# Editing a minibinder against a DUF1579 domain-containing protein

The target is a DUF1579 domain-containing protein from Streptosporangiaceae.

Target sequence: MTETATETATETATETVTETATETVTENPQNQMPTPDPALKALEPLVGAWEMTGKDLNSGDPLGGRLTFEWMEGGFFLVQHHEMDHGHGTMKGVEYIGYEAEGQALRSRYFDSTGNAFTYTWKLQDGDLSIWFGEEGSPAGFTGVLSADGATISGRWAWPGGGYEATMTKAG

Starting binder sequence: MSSGLSDEELEEAKEIIRRLVRRARRFGLDEQETFFSLVQDLDRAGLKLTLFEAYELRREVREEERRR

Folding the sequences together gives this model.
């Protein structure tokens, strides 16, 4: 902090300083504007547009779709939009992924065109992507791997009695 | 709706879903936990639905129940 000049008095008393001097500069704060939790940075590799292909684990029926991830202005939420094609139509959804301080976890709110409203917990660590329906550890969720070059996520959604395999490929 | 279930299996699935929707409504149960129970009950009954089928069938049942 270069408040030029005043270091002196400063320094001593010392600076007391820190207290006041920084006033103008560190006086920030004016209300210490909150910033996004650093944990959200783990999701940066997801940003962009993806094409998905997959198939149901029981029937083998193919499914496909498109996903985009973008930071909402401010950086507090990563926003996913998706469309899933399933042979007879398209399901659409949106998901807002943020940091939940109380649980110290990345938590999302999900909504889709069939009227679902769910929460999930996300973790992306060392290329391992996990998404749990509700809380971490749920038997319903996604487990997958982001490739070293960041261009492919391969994994599966699973729940009791069902699931689907999915490969997401970055579209550009 | 379903490409993998017989008509009888589909109706069985709807009945399972209907029972859970009614119970959740009567007792004010959490919707997400109720959906998880639905998935478990369908599995226990041997009824294999795709994700989309489960979502659509639940939506249909919820609409039917709202009109009652």
């Amino acid at each position: 902090m270069t408040e030029t000049a005043t270091e002196t008095a400063t320094e001593t008393a010392t600076e007391t300083v820190t207290e006041t001097a920084t006033e103008t500069v560190t006086e920030n704060p004016q209300n210490q504007m909150p910033t996004p939790d650093p944990a959200l940075k783990a999701l940066e590799p997801l940003v962009g547009a993806w094409e998905m292909t997959g198939k149901d684990l029981n029937s083998g029926d193919p499914l496909g779709g498109r996903l985009t991830f973008e930071w909402m202005e401010g950086g507090f939420f990563l926003v996913q939009h998706h469309e899933m094609d399933h042979g007879h139509g398209t399901m659409k959804g949106v998901e807002y992924i943020g940091y939940e301080a109380e649980g110290q976890a990345l938590r999302s709110r999900y909504f889709d065109s069939t009227g679902n409203a769910f929460t999930y917990t996300w973790k992306l660590q060392d290329g391992d992507l996990s998404i749990w329906f509700g809380e971490e550890g749920s038997p319903a969720g996604f487990t997958g791997v982001l490739s070293a070059d960041g261009a492919t996520i391969s994994g599966r959604w699973a729940w009791p009695g069902g699931g689907y395999e999915a490969t997401m490929t970055k579209a550009g | 709706m379903s490409s993998g279930l017989s008509d009888e299996e589909l109706e069985e699935a709807k009945e399972i879903i209907r029972r859970l929707v009614r119970r959740a409504r009567r007792f004010g149960l959490d919707e997400q936990e109720t959906f998880f129970s639905l998935v478990q009950d369908l599995d226990r009954a041997g009824l294999k639905l795709t994700l989309f089928e489960a979502y659509e069938l639940r939506r249909e049942v919820r609409e039917e129940e709202r009109r009652r």

All structures and binding outcomes described here are computational predictions, not measurements.

## L51M

With L51M, computed binding goes up relative to the starting design. Leu51, on the binder's third helix, rests against target Trp159; methionine keeps that contact and also reaches target Tyr164. Its longer, more flexible side chain may fit this aromatic surface better. This design becomes the reference, the best so far, on which edits are made and judged.

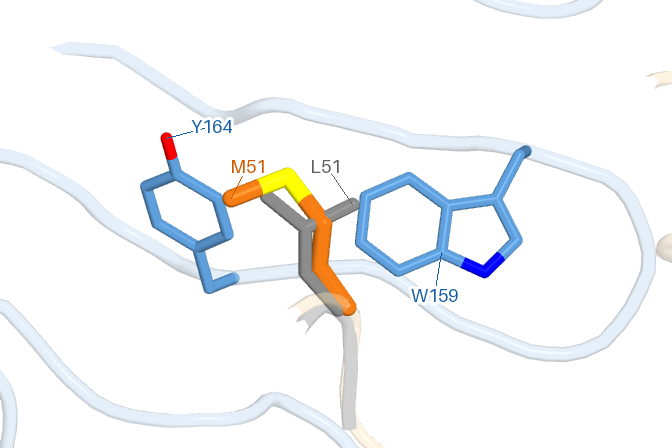
L51M beside target Trp159 and Tyr164, with the old side chain in gray, the new one in orange and target residues in blue. Throughout, dashed lines are the polar contacts of just the one model drawn; the text follows the consensus of the predictions, so the two can differ.

## Q32M and Y55V

Together, Q32M and Y55V send computed binding sharply down. In the reference, Gln32 on the binder's second helix lies against target Phe118 and Phe133 and hydrogen-bonds to Thr119, while binder Tyr55 meets target Met91, Thr114 and Phe118. The variant cannot be placed reliably, so its contacts are unknown. Losing either the amide or the ring could be responsible, and neither edit is kept.

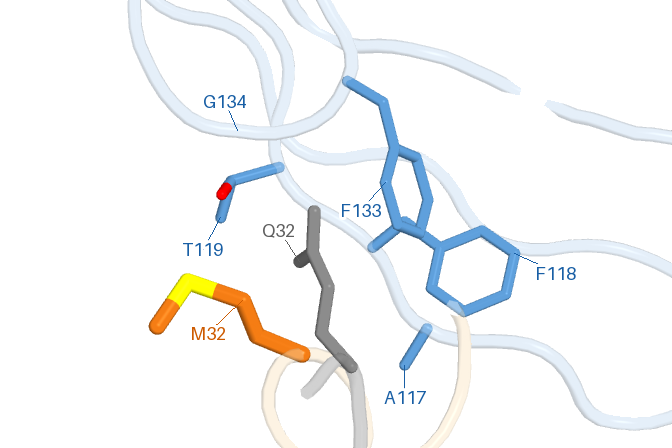
Q32M, with the variant overlaid on the earlier pose, near target Phe118, Thr119 and Phe133.

## D43G and Y55L

Computed binding goes far down with D43G and Y55L, and the reference stands. Binder Asp43, on the second helix, sits against target Pro160 and Gly161, whereas glycine makes no lasting contact. Binder Leu55 retains target Met91 but misses Thr114 and Phe118. The binder also shifts position. Both edits remove interface atoms, and their effects cannot be separated here.

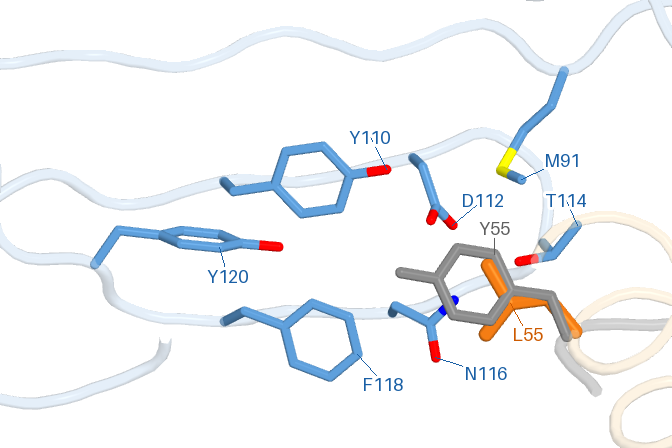
Y55L among target residues including Met91, Thr114 and Phe118.

## F52S

F52S brings computed binding down steeply and is discarded. Phe52, on the binder's third helix, nestles among target Leu63, Met84, His86 and Met91. With serine there, the binder docks differently and the new residue only grazes target Pro160. A small polar side chain probably cannot anchor the helix on this largely nonpolar patch.

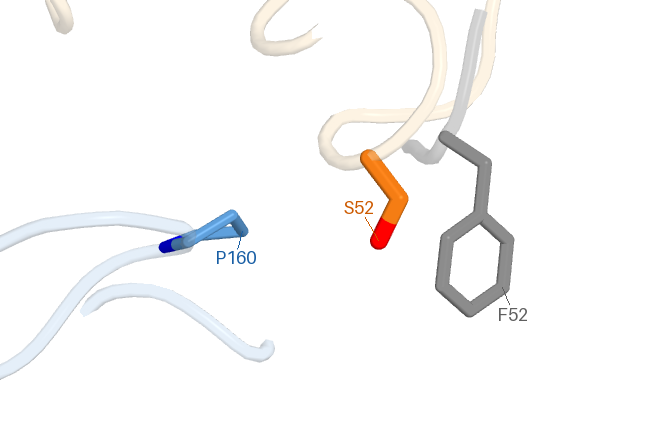
F52S near target Pro160, with the old binder overlaid on the new pose.

## V39M

V39M leaves computed binding about level. On the binder's second helix, valine and methionine both lie against target Trp159 and Pro160. The longer side chain finds no new partner, and the reference keeps Val39.

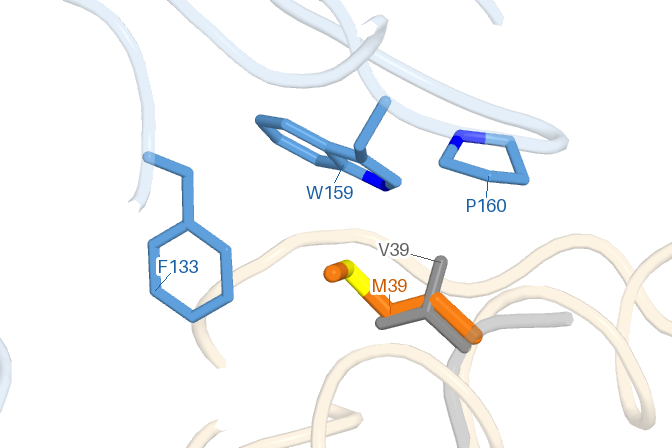
V39M with target Phe133, Trp159 and Pro160.

## A54R and R58A

Computed binding goes up when A54R and R58A are made together on the third helix. Binder Ala54 has no regular contact, and arginine there only brushes target Trp159. Replacing binder Arg58 removes its hydrogen bond to target Asn116, but binder Arg62 now bonds to that residue and to the backbone of target Thr114. This rearrangement may account for the gain, although neither edit can be credited alone. Both join L51M in the new reference.

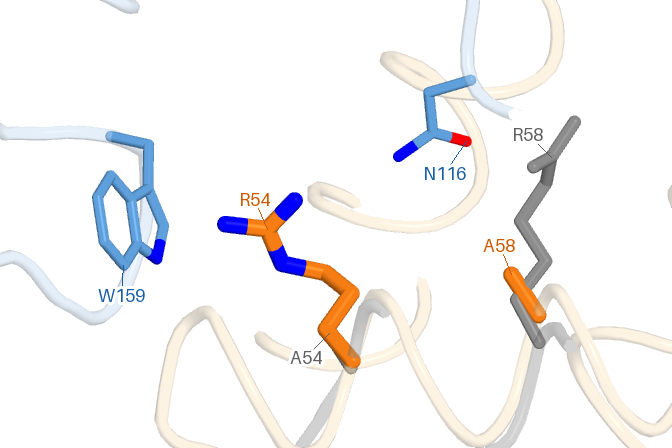
R58A and A54R with target Asn116 and Trp159.

## K14L and F36L

The design with K14L and F36L goes down in computed binding and is set aside. Position 14, on the binder's first helix, has no consistent target contact in either form. Phe36, on the second helix, covers target Phe133, Pro139, Ala140 and Pro160, of which leucine retains only Pro139. The reduced coverage is a plausible cause, though this pair does not isolate it.

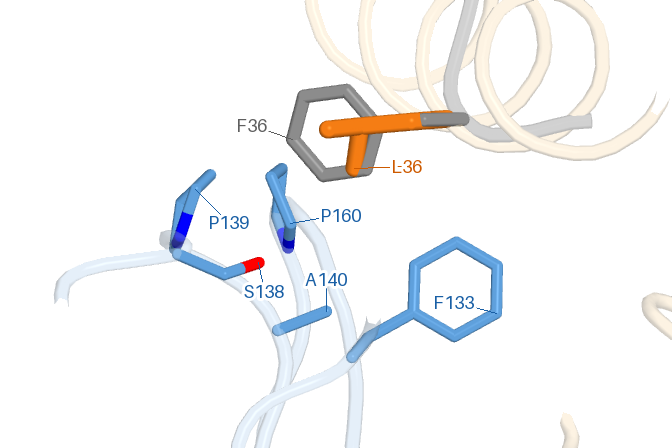
F36L with target Phe133, Pro139, Ala140 and Pro160.

## V39E

V39E drives computed binding far down, so valine stays. Binder Glu39 still touches target Trp159 and Pro160, while binder Met51 loses a contact with target Met84 present in the current reference. The likely cost is chemical: a carboxylate pressed against nonpolar rings gives up water without gaining a complementary charge.

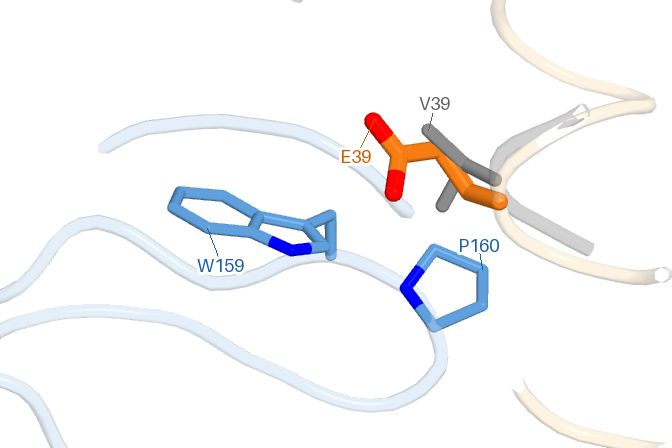
V39E beside target Trp159 and Pro160.

## F36L and L47V

Pairing F36L with L47V takes computed binding down, and neither is carried forward. Binder Leu36 reaches target Phe133 and Pro139 but lacks the ring's contacts with Ala140 and Pro160. Position 47, in a binder loop, has no stable target contact before or after. Binder Gln32 also loses a hydrogen bond to target Thr119, suggesting a disturbance along the second helix.

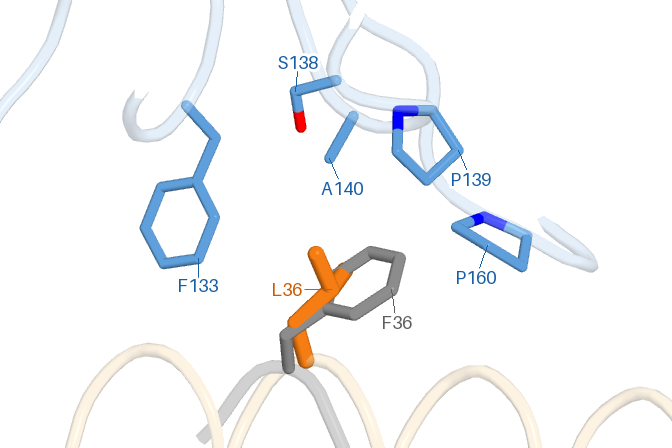
F36L alongside target Phe133, Ser138, Pro139, Ala140 and Pro160.

## V39M with Arg54 and Ala58 present

On the current reference, V39M moves computed binding down and is not adopted. Methionine keeps target Trp159 and Pro160 and adds Phe133, but elsewhere binder Gln32, Phe52 and Arg59 lose packing with target Thr119, Met84 and Thr114, respectively. The same edit is roughly neutral in the earlier background, so tolerance for bulk here seems to depend on the rest of the binder.

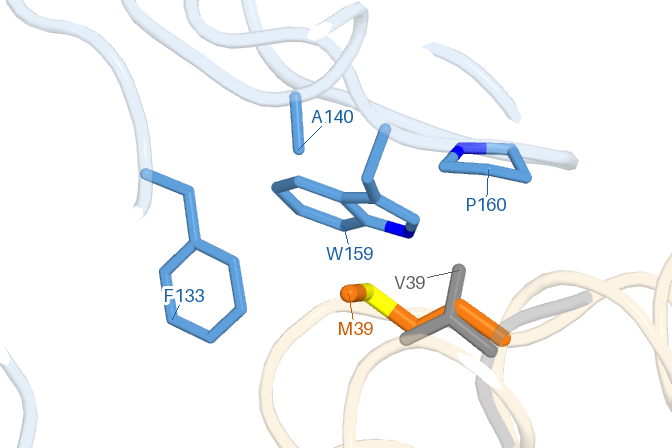
V39M with target Phe133, Ala140, Trp159 and Pro160.

## D43A

Computed binding goes down heavily with D43A. Alanine stays against target Pro160 but loses Gly161, the binder shifts, and its Arg62 no longer hydrogen-bonds to target Asn116. Aspartate, which is retained, may help set the position of the whole binder through its fit against this target loop.

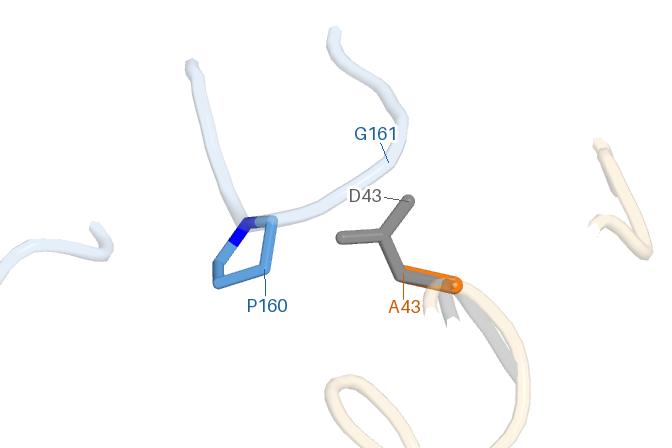
D43A beside target Pro160 and Gly161.

## E31Q and V39M

With E31Q and V39M, computed binding goes down, leaving the reference unchanged. Binder Glu31 has no persistent contact, whereas glutamine hydrogen-bonds to the target backbone at Gly115 and Ala117. Binder Met39 keeps valine's partners, but binder Phe52 loses target Leu63, Met84 and Met91. The new bonds apparently do not offset the lost packing. Since V39M alone also lowers the prediction on this reference, the effect of E31Q is uncertain.

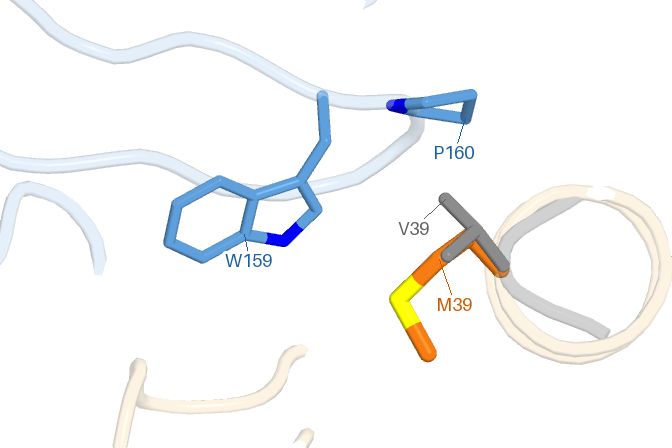
V39M next to target Trp159 and Pro160.

## L47V

L47V alone brings computed binding down and is dropped. Neither side chain at this binder loop position engages the target steadily. Its neighbour Leu49 gains backbone hydrogen bonds to target Asn58 and Trp159, while binder Phe52 loses target Leu63 and Met84. The effect is probably indirect, perhaps through the shape of the loop leading into the third helix.

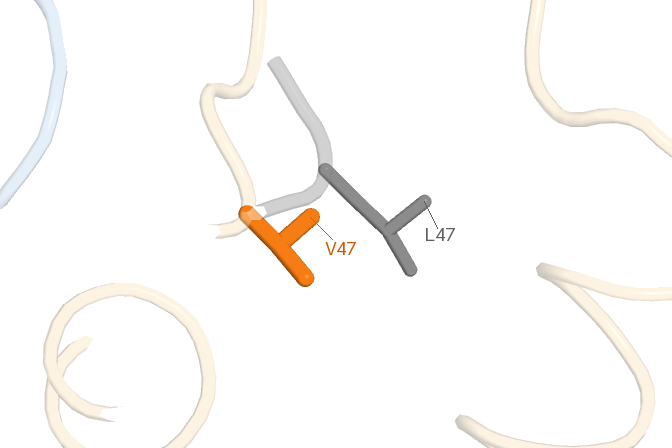
L47V, with no target residue near enough to be drawn.

## E15R and E53D

E15R and E53D together push computed binding far down, and both glutamates stay. Neither position, on the binder's first and third helices respectively, holds a target contact before or after. Binder Tyr55 loses target Thr114, but the contacts do not explain so large a fall. Altered charge balance or aspartate's weaker preference for helices could contribute.

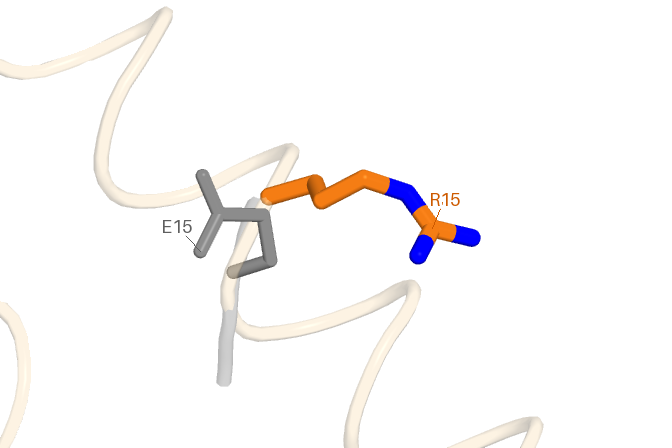
E15R, with no target residue within drawing distance.

## Y55L

By itself, Y55L sends computed binding sharply down and is rejected. Binder Tyr55 spans target Met91, Thr114 and Phe118, while leucine reaches only Met91. Nonpolar character alone therefore seems insufficient without the reach and flat face of the ring. This fits the large losses in the earlier paired designs that replace Tyr55.

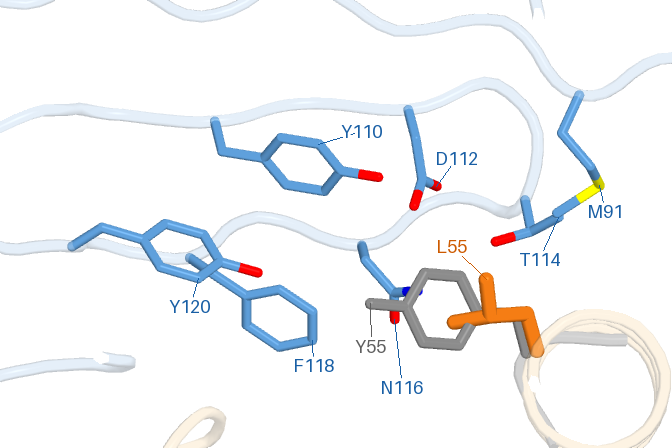
Y55L with target Met91, Thr114, Phe118 and nearby residues.

## S3A and F52L

Computed binding goes far down for S3A with F52L, and neither is kept. Near the binder's N terminus, alanine removes the hydrogen bond from Ser3 to target Asp61. Binder Leu52 maintains none of phenylalanine's contacts with target Leu63, Met84, His86 and Met91. The F52S result makes the missing ring the likelier cause, but a contribution from S3A remains possible.

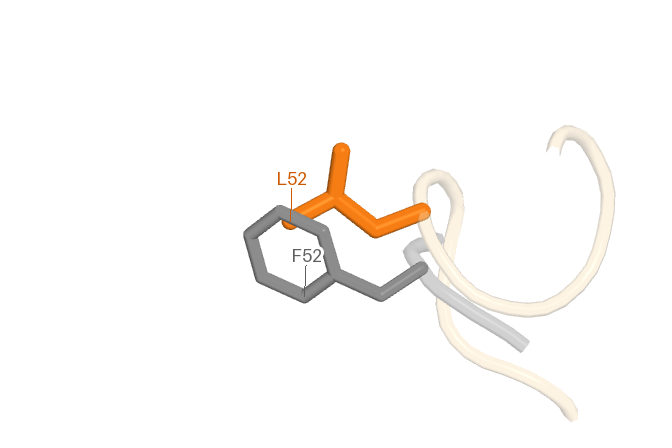
F52L, with the old binder overlaid on the new pose and no target residue close enough to draw.

## F36L

When F36L is the only edit, computed binding goes down. Leucine holds target Pro139 but gives up Phe133, Ala140 and Pro160, and a new contact between binder Gln40 and target Pro160 does not appear to compensate. This edit could thus account for the declines in both pairs containing it. Phe36 remains.

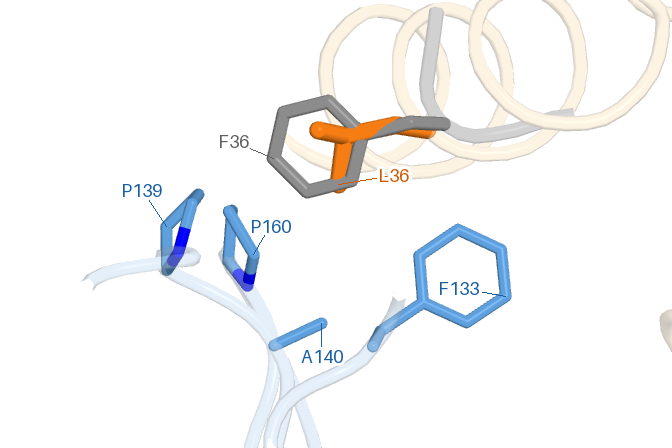
F36L near target Phe133, Pro139, Ala140 and Pro160.

## D43Q

D43Q takes computed binding down by a wide margin and is discarded. Whereas binder Asp43 rests on target Pro160 and Gly161, the glutamine design has no dependable predicted placement. Both shorter and longer neutral replacements fare poorly, suggesting that aspartate's size, charge or both matter.

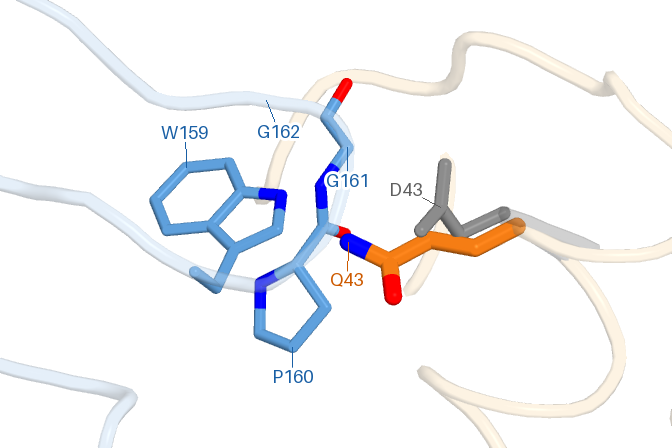
D43Q, with the variant overlaid on the earlier pose, near target Trp159, Pro160, Gly161 and Gly162.

## M51L

Restoring leucine through M51L sends computed binding steeply down, so methionine stays. Binder Met51 touches target Met84, Trp159 and Tyr164. Leucine keeps both aromatic partners and gains a backbone hydrogen bond to target Asp56, but loses Met84; binder Phe36 also loses target Pro160. Because leucine reaches Tyr164 here, methionine's advantage in both backgrounds probably reflects its overall fit more than that particular contact.

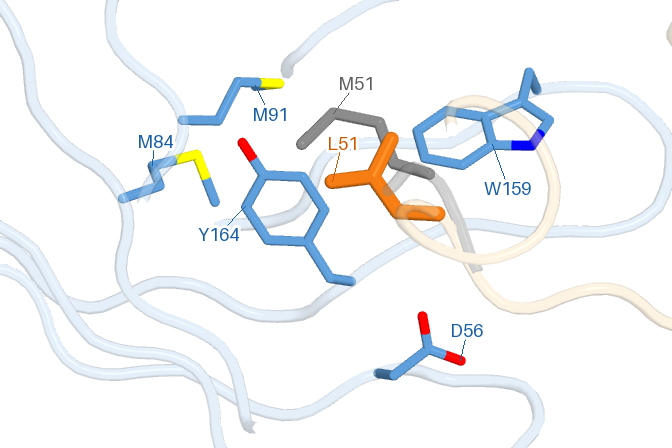
M51L with target Asp56, Met84, Met91, Trp159 and Tyr164.

## The resulting design

The best design overall carries L51M, A54R and R58A. Its computed binding is up on the starting design, and its interface is predicted with confidence.

Final binder sequence: MSSGLSDEELEEAKEIIRRLVRRARRFGLDEQETFFSLVQDLDRAGLKLTMFERYELAREVREEERRR

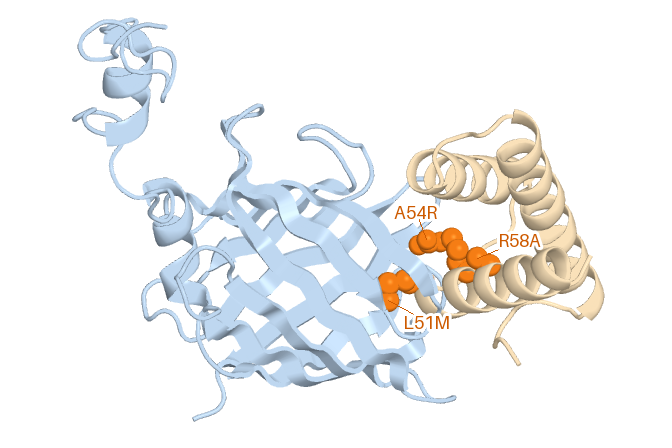
The whole final complex, with the target in pale blue, the binder in pale orange and side chains that differ from the start as orange spheres.

## What the target wants from a binder

The predictions favor a largely nonpolar face built from the binder's second and third helices. They favor aromatic side chains at binder positions 36, 52 and 55: phenylalanine against target Phe133, Pro139, Ala140 and Pro160; phenylalanine among Leu63, Met84, His86 and Met91; and tyrosine across Met91, Thr114 and Phe118. Around target Trp159, the preferred binder residues are a flexible methionine at 51 and a compact, nonpolar valine at 39.

Among polar binder residues, the predictions favor Asp43 against target Pro160 and Gly161. The best model also has hydrogen bonds from binder Gln32 to target Thr119 and from binder Arg62 to target Thr114 and Asn116, although neither residue is tested alone. Binder Arg54 and Ala58 are supported only as a pair.

The predictions disfavor shrinking the binder's interface aromatics, placing a negative charge at 39 or replacing Asp43, and extra bulk at 39 brings no gain. Edits without direct target contact, such as L47V or the pair E15R and E53D, can also lower computed binding. Across these designs, the predictions favor preserving side-chain packing over trading it for new hydrogen bonds.